# Shaping a nanobody against a TerD family protein

A tyrosine on a surface loop, close to a cluster of acidic side chains, was the landmark of this site on a Pseudomonas TerD family protein. The binder was a nanobody of 119 residues. All the structures were models, so every effect on binding was computed rather than measured.

The target: MNNVVATSITLAKREKLSLKKARPSLTEVSVAITWHVSDKKGPSVDVDLSALMLDENNRILTEQDFIYYGQHASPEGSVLYLGDNQTGSKEGDEGVSEAIKVTLNNVPERVKRILFVVTIDEAVKRRQTFEKAKNAVAQLFDKSNDQEIARWPLKDDYKEDSAMLMCDLHRNGNGWDYEPIGQGYQGDLEGICKDHGLVFG

The starting nanobody: QVQLQESGGGLVQSGGSLRLSCAASRNILDFRDTGWYRQAPGNQRELVASIFRMGLLNYVDSVKGRFTISRDIAENTVYLQMNSLNPEDTAVYYCKGYRKRDNVPYDYWGKGTQVTVSS

Predicted complex (target, then binder):
Amino acid sequence: MNNVVATSITLAKREKLSLKKARPSLTEVSVAITWHVSDKKGPSVDVDLSALMLDENNRILTEQDFIYYGQHASPEGSVLYLGDNQTGSKEGDEGVSEAIKVTLNNVPERVKRILFVVTIDEAVKRRQTFEKAKNAVAQLFDKSNDQEIARWPLKDDYKEDSAMLMCDLHRNGNGWDYEPIGQGYQGDLEGICKDHGLVFG
Amino acid sequence: QVQLQESGGGLVQSGGSLRLSCAASRNILDFRDTGWYRQAPGNQRELVASIFRMGLLNYVDSVKGRFTISRDIAENTVYLQMNSLNPEDTAVYYCKGYRKRDNVPYDYWGKGTQVTVSS
């Protein structure tokens, strides 16, 4: 019997990873971002990770398909906001992380894409950008054992940006692909939500 | 100093209604969320309903369809309309504001208002 030792892979921007091919028995993943603050003195940045559960038209169907610090779980429980420090980061320059768990087989069929976005809370009011979030890395974990499946170091300069479409999970056949996106811009979470059909009110 | 002041509690018959108010001493949009928690004797404090800065609402399952959270931003006030009350709703109800700034969480609690539902 051949035992395959799973190892983490470093992805490039827009490089798809077939989860079904890479980890056929994978059931639960954690999608995370980890970064380091640039300076301990003065105001730091309040970075949030959110998930938008999108249909075939790249739109949210209901307010409940938006997962973030204010709504921790999808109605069926397949997408869960885990929040802070969900990685096994070590001492030295202490990293800060945010994570969301996805139970792949429980995601409703109407959801074709789960878009993960990173935003800075009150960025315009506080004049903050990702300049304060150094060495950012997007990570994907097997949540059953907390082993890293893939990582994508954010190589592009986001020092002028306050929001980012980080990565997605999207259906491919009977499985899911993980894809780094890394599209930064000056904006906020409300704007991203409106762009995907979520109107607050 | 941030202050939250609840009002509107009291004694009500089963099947009745009450409206709780929470007046904040600052702009309620400074909080990431505001909401209501309750604590019955011998129990842990539990979330009842919350309203987030962007306007999304969250309710615990046991109150869905009976309770409505709302707010008046101009008056810096959050409301909880409680209908179809039953004795299981008896508790001290607390207003809470949550703010996270510079990676430090800040919870602001009111003193609570008693709600008692008689059979």

That landmark was target Tyr69. Numbering ran sequentially along each chain, without an antibody scheme. Every swap was made in the nanobody, and each mutant was compared with the reference, the best design up to that point.

## 1. Arg53→Lys + Asp102→Ala

This pair was predicted to bind worse, and the starting design remained the reference. Arg53 in CDR2 had formed salt bridges with target Asp121 and Glu122, while Asp102 in CDR3 had paired with target Arg126. Lysine kept the charge with fewer hydrogen-bond donors, and alanine dropped its charge entirely. The mutant could not be placed reliably, so either loss might have mattered.

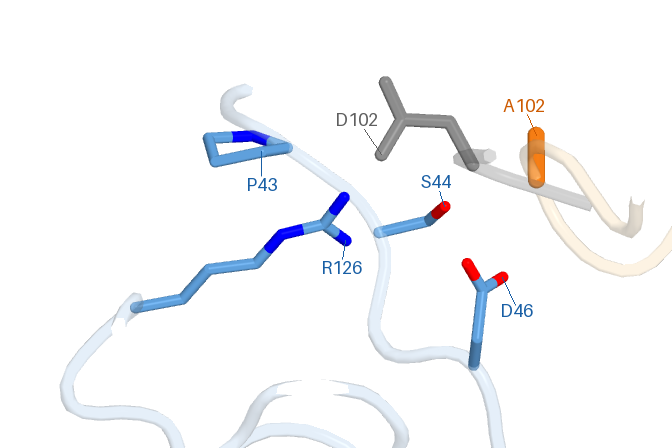
Asp102→Ala beside target Pro43, Ser44, Asp46 and Arg126, with the old side chain gray, the new one orange and target residues blue. In every panel, a dashed line is a polar contact in that particular model; some don't hold up in repeat predictions, and the text doesn't count them.

## 2. Asp102→Glu + Asn103→Thr

The calculation disfavored these CDR3 swaps. Asn103 had hydrogen-bonded to target Ser44 and the Val45 backbone. Glutamate pushed the neighboring charge farther out, while threonine was shorter and branched. That may have spoiled the fit, though no dependable pose emerged to confirm it.

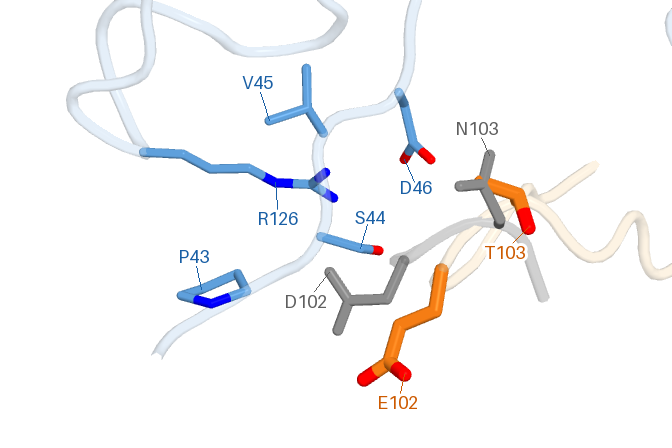
Asp102→Glu + Asn103→Thr near target Ser44, Val45, Asp46 and Arg126.

## 3. Met54→Asp + Leu56→Tyr

These CDR2 swaps were expected to reduce affinity. Both original side chains had rested against target Phe66, Tyr68 and Phe200, and Met54 had also touched Glu190. The new arrangement was uncertain, but aspartate could have been repelled by that glutamate, and tyrosine could have crowded the rings.

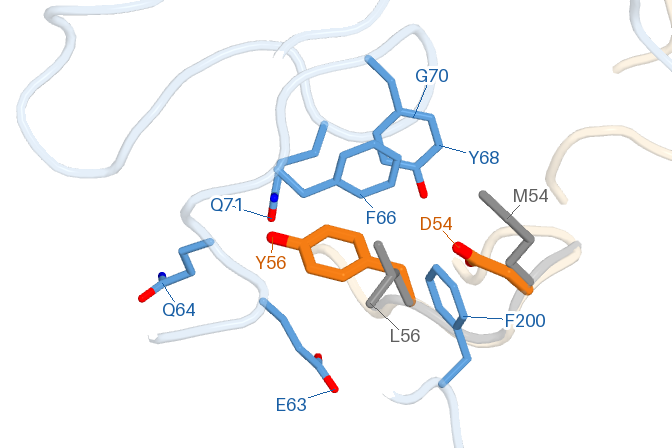
Met54→Asp + Leu56→Tyr laid onto the earlier pose, near target Phe66, Tyr68 and Phe200.

## 4. Arg32→Lys + Phe52→Leu + Asn103→Phe

This mutant was predicted to bind better and became the reference. In a shifted pose, Lys32 in CDR1 kept the salt bridges to target Asp48 and Asp121 and added Asp46. Leu52 in CDR2 met target Tyr68, whereas phenylalanine had touched Gly70. Phe103 traded hydrogen bonds for contact with target Val37, Ser44 and Val96. Covering those valines plausibly helped, although no swap could be credited alone.

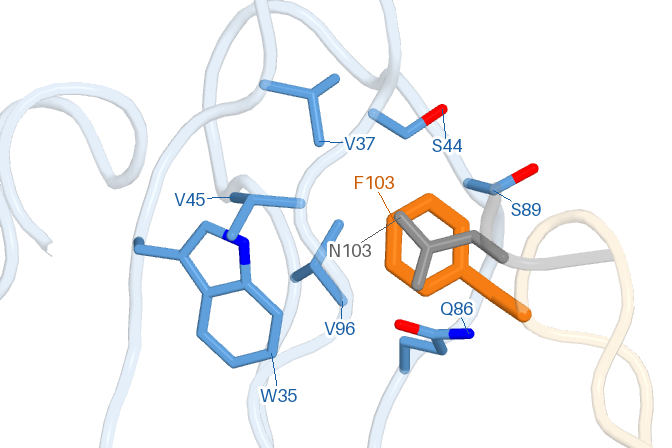
Asn103→Phe among target Trp35, Val37, Ser44 and Val96.

## 5. Leu56→Ile + Leu57→Phe

The pair was predicted to be severely damaging. Leu56 had nestled against target Phe66, Leu198 and Phe200, and Leu57 had made a backbone hydrogen bond with target Val199. Both replacements were still hydrophobic, so shape seemed the likelier problem, but the model offered no trustworthy complex.

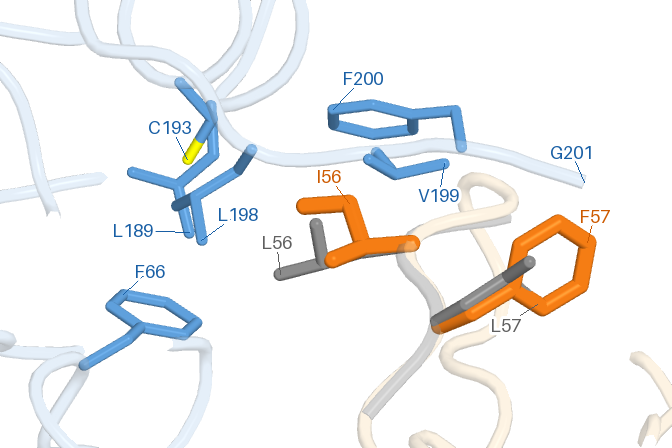
Leu56→Ile + Leu57→Phe laid onto the earlier pose, beside target Phe66, Leu198, Val199 and Phe200.

## 6. Lys32→Arg + Met54→Arg

The calculation strongly favored this mutant, which took over as the reference. The restored Arg32 engaged the same target aspartates as lysine had. Met54 had leaned on target Leu189 and Phe200; Arg54 kept Phe200, lay along Glu190 and gained a salt bridge to Asp188. A long side chain with a positive tip suited this mixed oily and acidic surface, making Arg54 the likelier, though unproven, source of the gain.

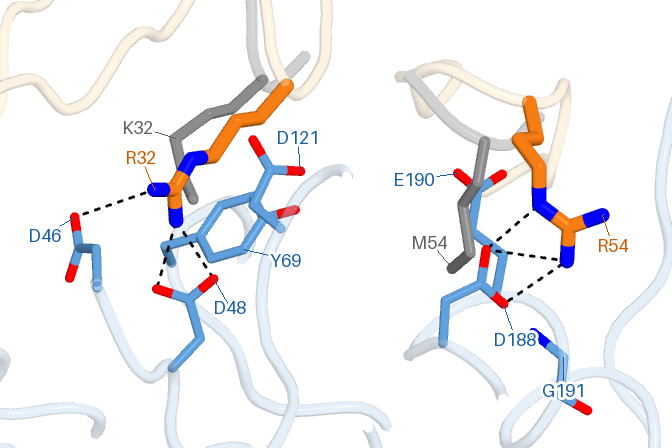
Lys32→Arg + Met54→Arg with target Asp46, Asp48, Asp121, Asp188 and Glu190.

## 7. Asp33→Met + Phe103→Asn

Affinity was expected to fall with these swaps. Asp33 in CDR1 had hydrogen-bonded to target Tyr68, whereas methionine only grazed Tyr69 and Gly70. Asn103 recovered hydrogen bonds to the target backbone at Val45 and Asp46, but covered less of the pocket, losing Val37 and Ser44. Those bonds apparently did not repay the combined losses.

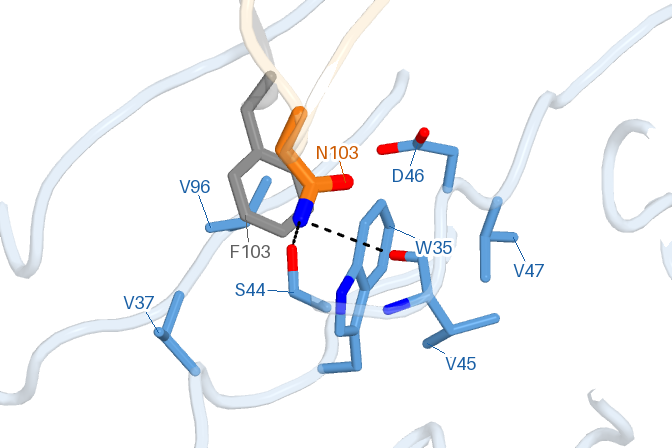
Phe103→Asn beside target Trp35, Val37, Val45, Asp46 and Val96.

## 8. Asp33→Met + Leu52→Phe

This combination was predicted to bind much worse. Met33 again gave up the hydrogen bond to target Tyr68, and nanobody Asn58 lost its bond to target Gln71. Phe52 retained leucine's contacts with target Tyr68 and Glu190 while adding Phe66 and Tyr69. Touching more of the target was not enough, perhaps because the larger ring disturbed nearby polar contacts.

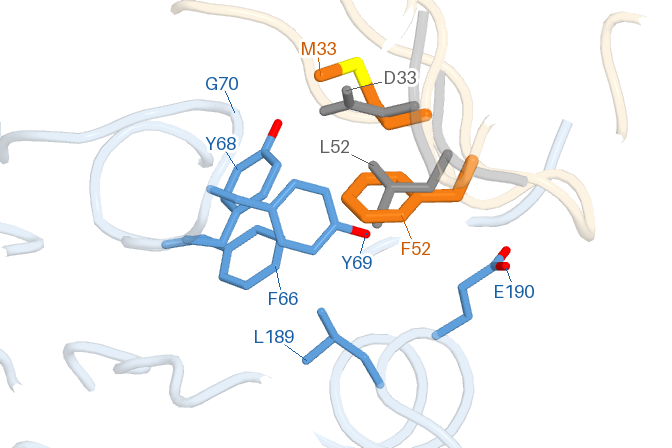
Asp33→Met + Leu52→Phe near target Phe66, Tyr68, Tyr69 and Glu190.

## 9. Ser50→Gly + Leu52→Phe

The calculation heavily disfavored this pair. Ser50 in CDR2 had also hydrogen-bonded to target Tyr68, which a glycine had no side chain to do. The pose was unresolved. Like the previous mutant, this one combined Phe52 with the loss of a Tyr68 partner, so the two explanations could not be separated.

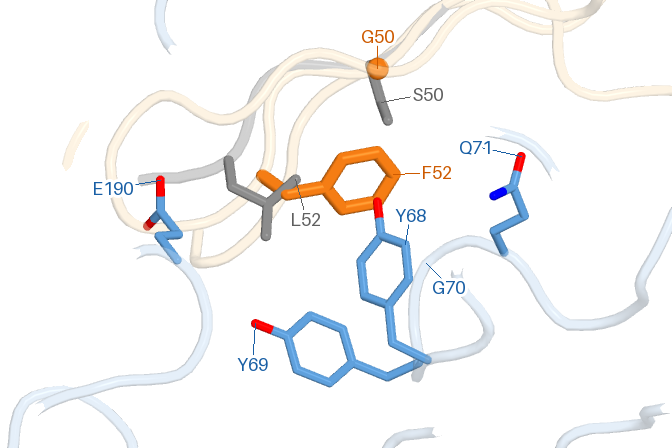
Ser50→Gly + Leu52→Phe laid onto the earlier pose, near target Tyr68, Tyr69 and Glu190.

## 10. Leu57→Val + Asp102→Asn

A large drop in affinity was expected here, and no convincing complex formed. Leu57 had lain against target Phe200 and Gly201 while bonding to the Val199 backbone. Asp102, by this stage, merely brushed target Ser44. Valine shortened one side chain and asparagine neutralized the other, but the contacts did not explain so large an effect.

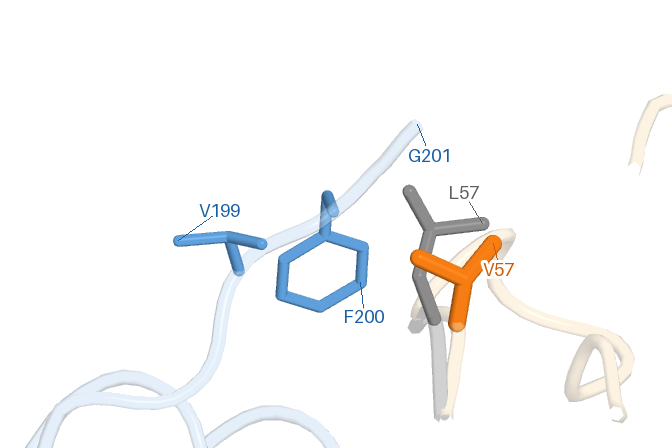
Leu57→Val laid onto the earlier pose, beside target Val199, Phe200 and Gly201.

## 11. Leu57→Glu + Tyr59→Ser

These swaps were predicted to be highly damaging. The nanobody adopted a different pose, with Glu57 parted from target Val199 and only skimming Lys40 and Ser44. Tyr59 had lightly touched target Glu63 and Gln64, and serine found no lasting partner. A negative charge may have been unwelcome beside the target's hydrophobic tail.

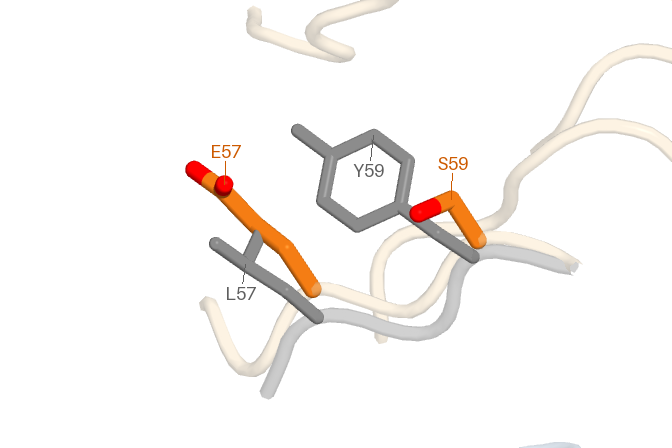
Leu57→Glu + Tyr59→Ser, with the old binder laid onto the new pose and no target residue close enough to draw.

## 12. Arg53→His + Arg54→Leu

Binding was predicted to be far worse for this mutant. Arg53 had reached target Asp121 and Glu122, and Arg54 had reached Asp188. Histidine was shorter and mostly neutral, and leucine carried no charge. Stripping positive charge from CDR2 opposite those acids probably explained why the model could not settle on a pose.

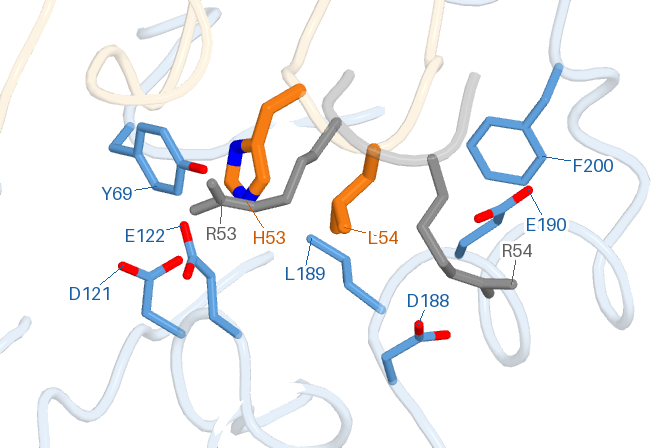
Arg53→His + Arg54→Leu facing target Asp121, Glu122, Asp188 and Glu190.

## 13. Arg32→Ser + Tyr98→Leu + Phe103→Leu

This trio was strongly disfavored by the calculation. Serine could not replace the salt bridges from Arg32 to target Asp46, Asp48 and Asp121. In CDR3, leucines displaced the Tyr98 ring from target Tyr69 and the Phe103 ring from the pocket around target Trp35 and Val96. With no reliable structure, the loss could not be apportioned.

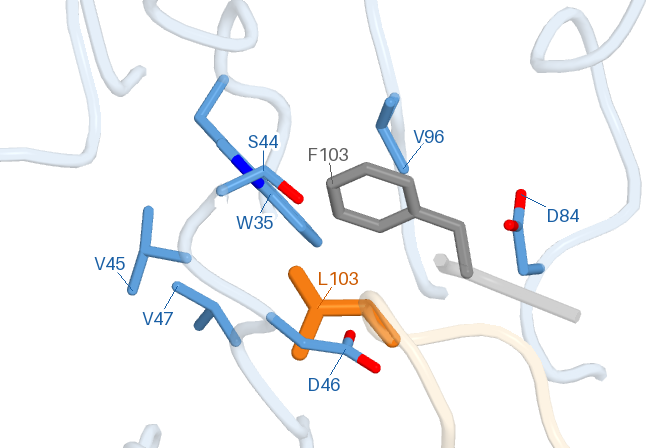
Phe103→Leu laid onto the earlier pose, among target Trp35, Ser44, Val45 and Val96.

## 14. Arg53→Lys + Asn58→His

These swaps were expected to reduce affinity sharply. Asn58 in CDR2 had hydrogen-bonded to target Gln71, a geometry histidine might not have reproduced. The placement was again doubtful. Lys53 had now appeared in two disfavored mutants, hinting that target Asp121 and Glu122 preferred arginine's broad charged group, though that swap was never tested alone.

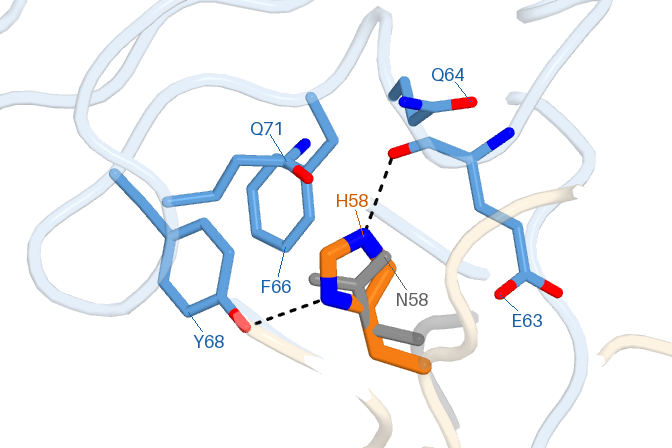
Asn58→His near target Glu63, Phe66, Tyr68 and Gln71.

## 15. Leu57→Val + Asn58→Leu

The pair was predicted to be advantageous and became the new reference. Val57 lost contact with target Phe200 but kept the backbone bond to Val199. Leu58 exchanged the hydrogen bond with target Gln71 for contact with Phe66, Tyr68 and Leu198, a surface suited to a hydrophobic side chain. Since Val57 had also appeared in mutant 10, either Asp102→Asn had done the harm there or Leu58 compensated here.

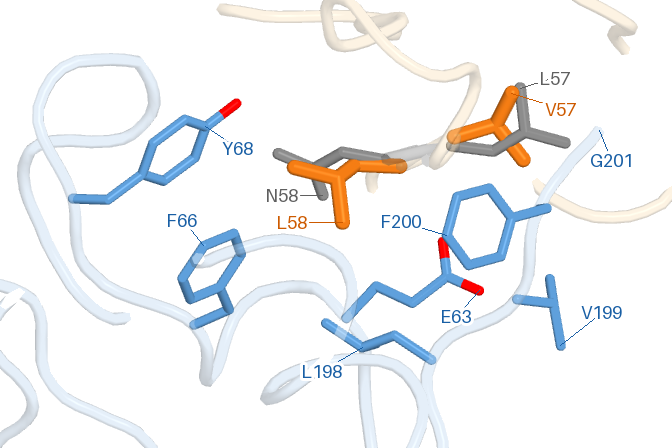
Leu57→Val + Asn58→Leu against target Phe66, Tyr68, Leu198 and Val199.

## 16. Arg32→Leu + Tyr98→Phe

This mutant was predicted to bind much worse and gave no credible pose. Phe98 retained a ring that could meet target Tyr69, losing only a hydroxyl. Leu32, however, offered no charge to target Asp46, Asp48 and Asp121. That seemed the likelier cause, consistent with mutant 13, although both mutants also changed Tyr98.

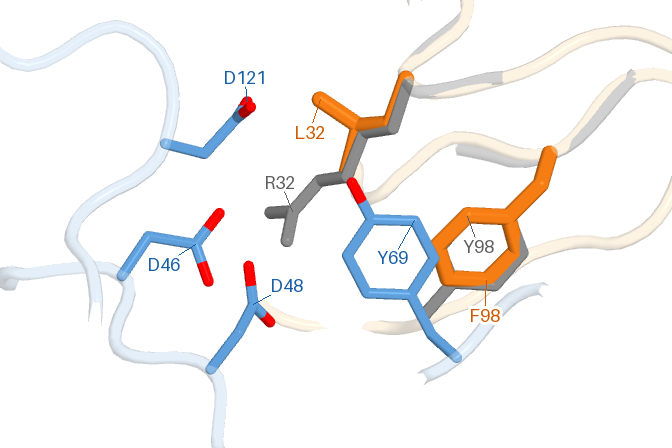
Arg32→Leu + Tyr98→Phe laid onto the earlier pose, near target Asp46, Asp48, Tyr69 and Asp121.

## What the target wanted

The best design was mutant 15: QVQLQESGGGLVQSGGSLRLSCAASRNILDFRDTGWYRQAPGNQRELVASILRRGLVLYVDSVKGRFTISRDIAENTVYLQMNSLNPEDTAVYYCKGYRKRDFVPYDYWGKGTQVTVSS

It carried Phe52→Leu + Met54→Arg + Leu57→Val + Asn58→Leu + Asn103→Phe. Its interface was modeled with confidence, and it was predicted to bind far better than the starting nanobody.

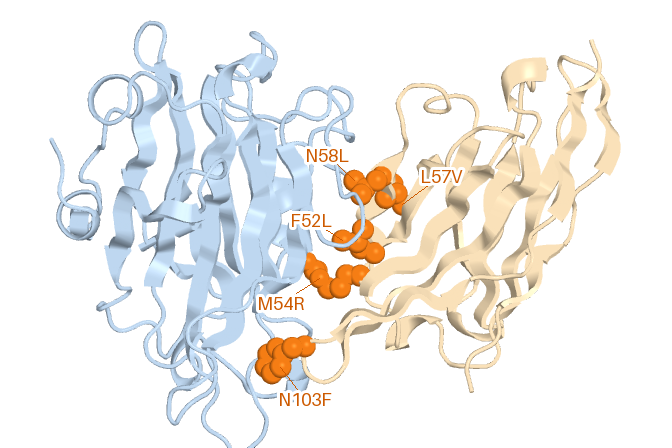
The whole final complex, with the target pale blue, the binder pale orange and side chains that differ from the start as orange spheres.

The predictions favored long, positive side chains facing the target's acids. Arginine or lysine at nanobody position 32 served target Asp46, Asp48 and Asp121, Arg53 served Asp121 and Glu122, and Arg54 served Asp188. The unchanged Lys100 paired with target Asp48 and Glu98.

They also favored aliphatic side chains in CDR2. Leu52 and Leu58 lay against target Tyr68, Leu56 covered Leu198 and Phe200, and position 57 held the Val199 backbone with either leucine or valine. In CDR3, Phe103 suited the pocket at target Val96, and Tyr98 rested on Tyr69. Small polar partners for target Tyr68, Asp33 and Ser50, appeared worth keeping.

Because swaps always came in groups, the warnings applied to combinations. The calculation disfavored those that removed charge at 32 or 53, put an acid at 54 or 57, introduced a ring at 52, 56 or 57, or replaced Asp102, the last for reasons that remained unclear.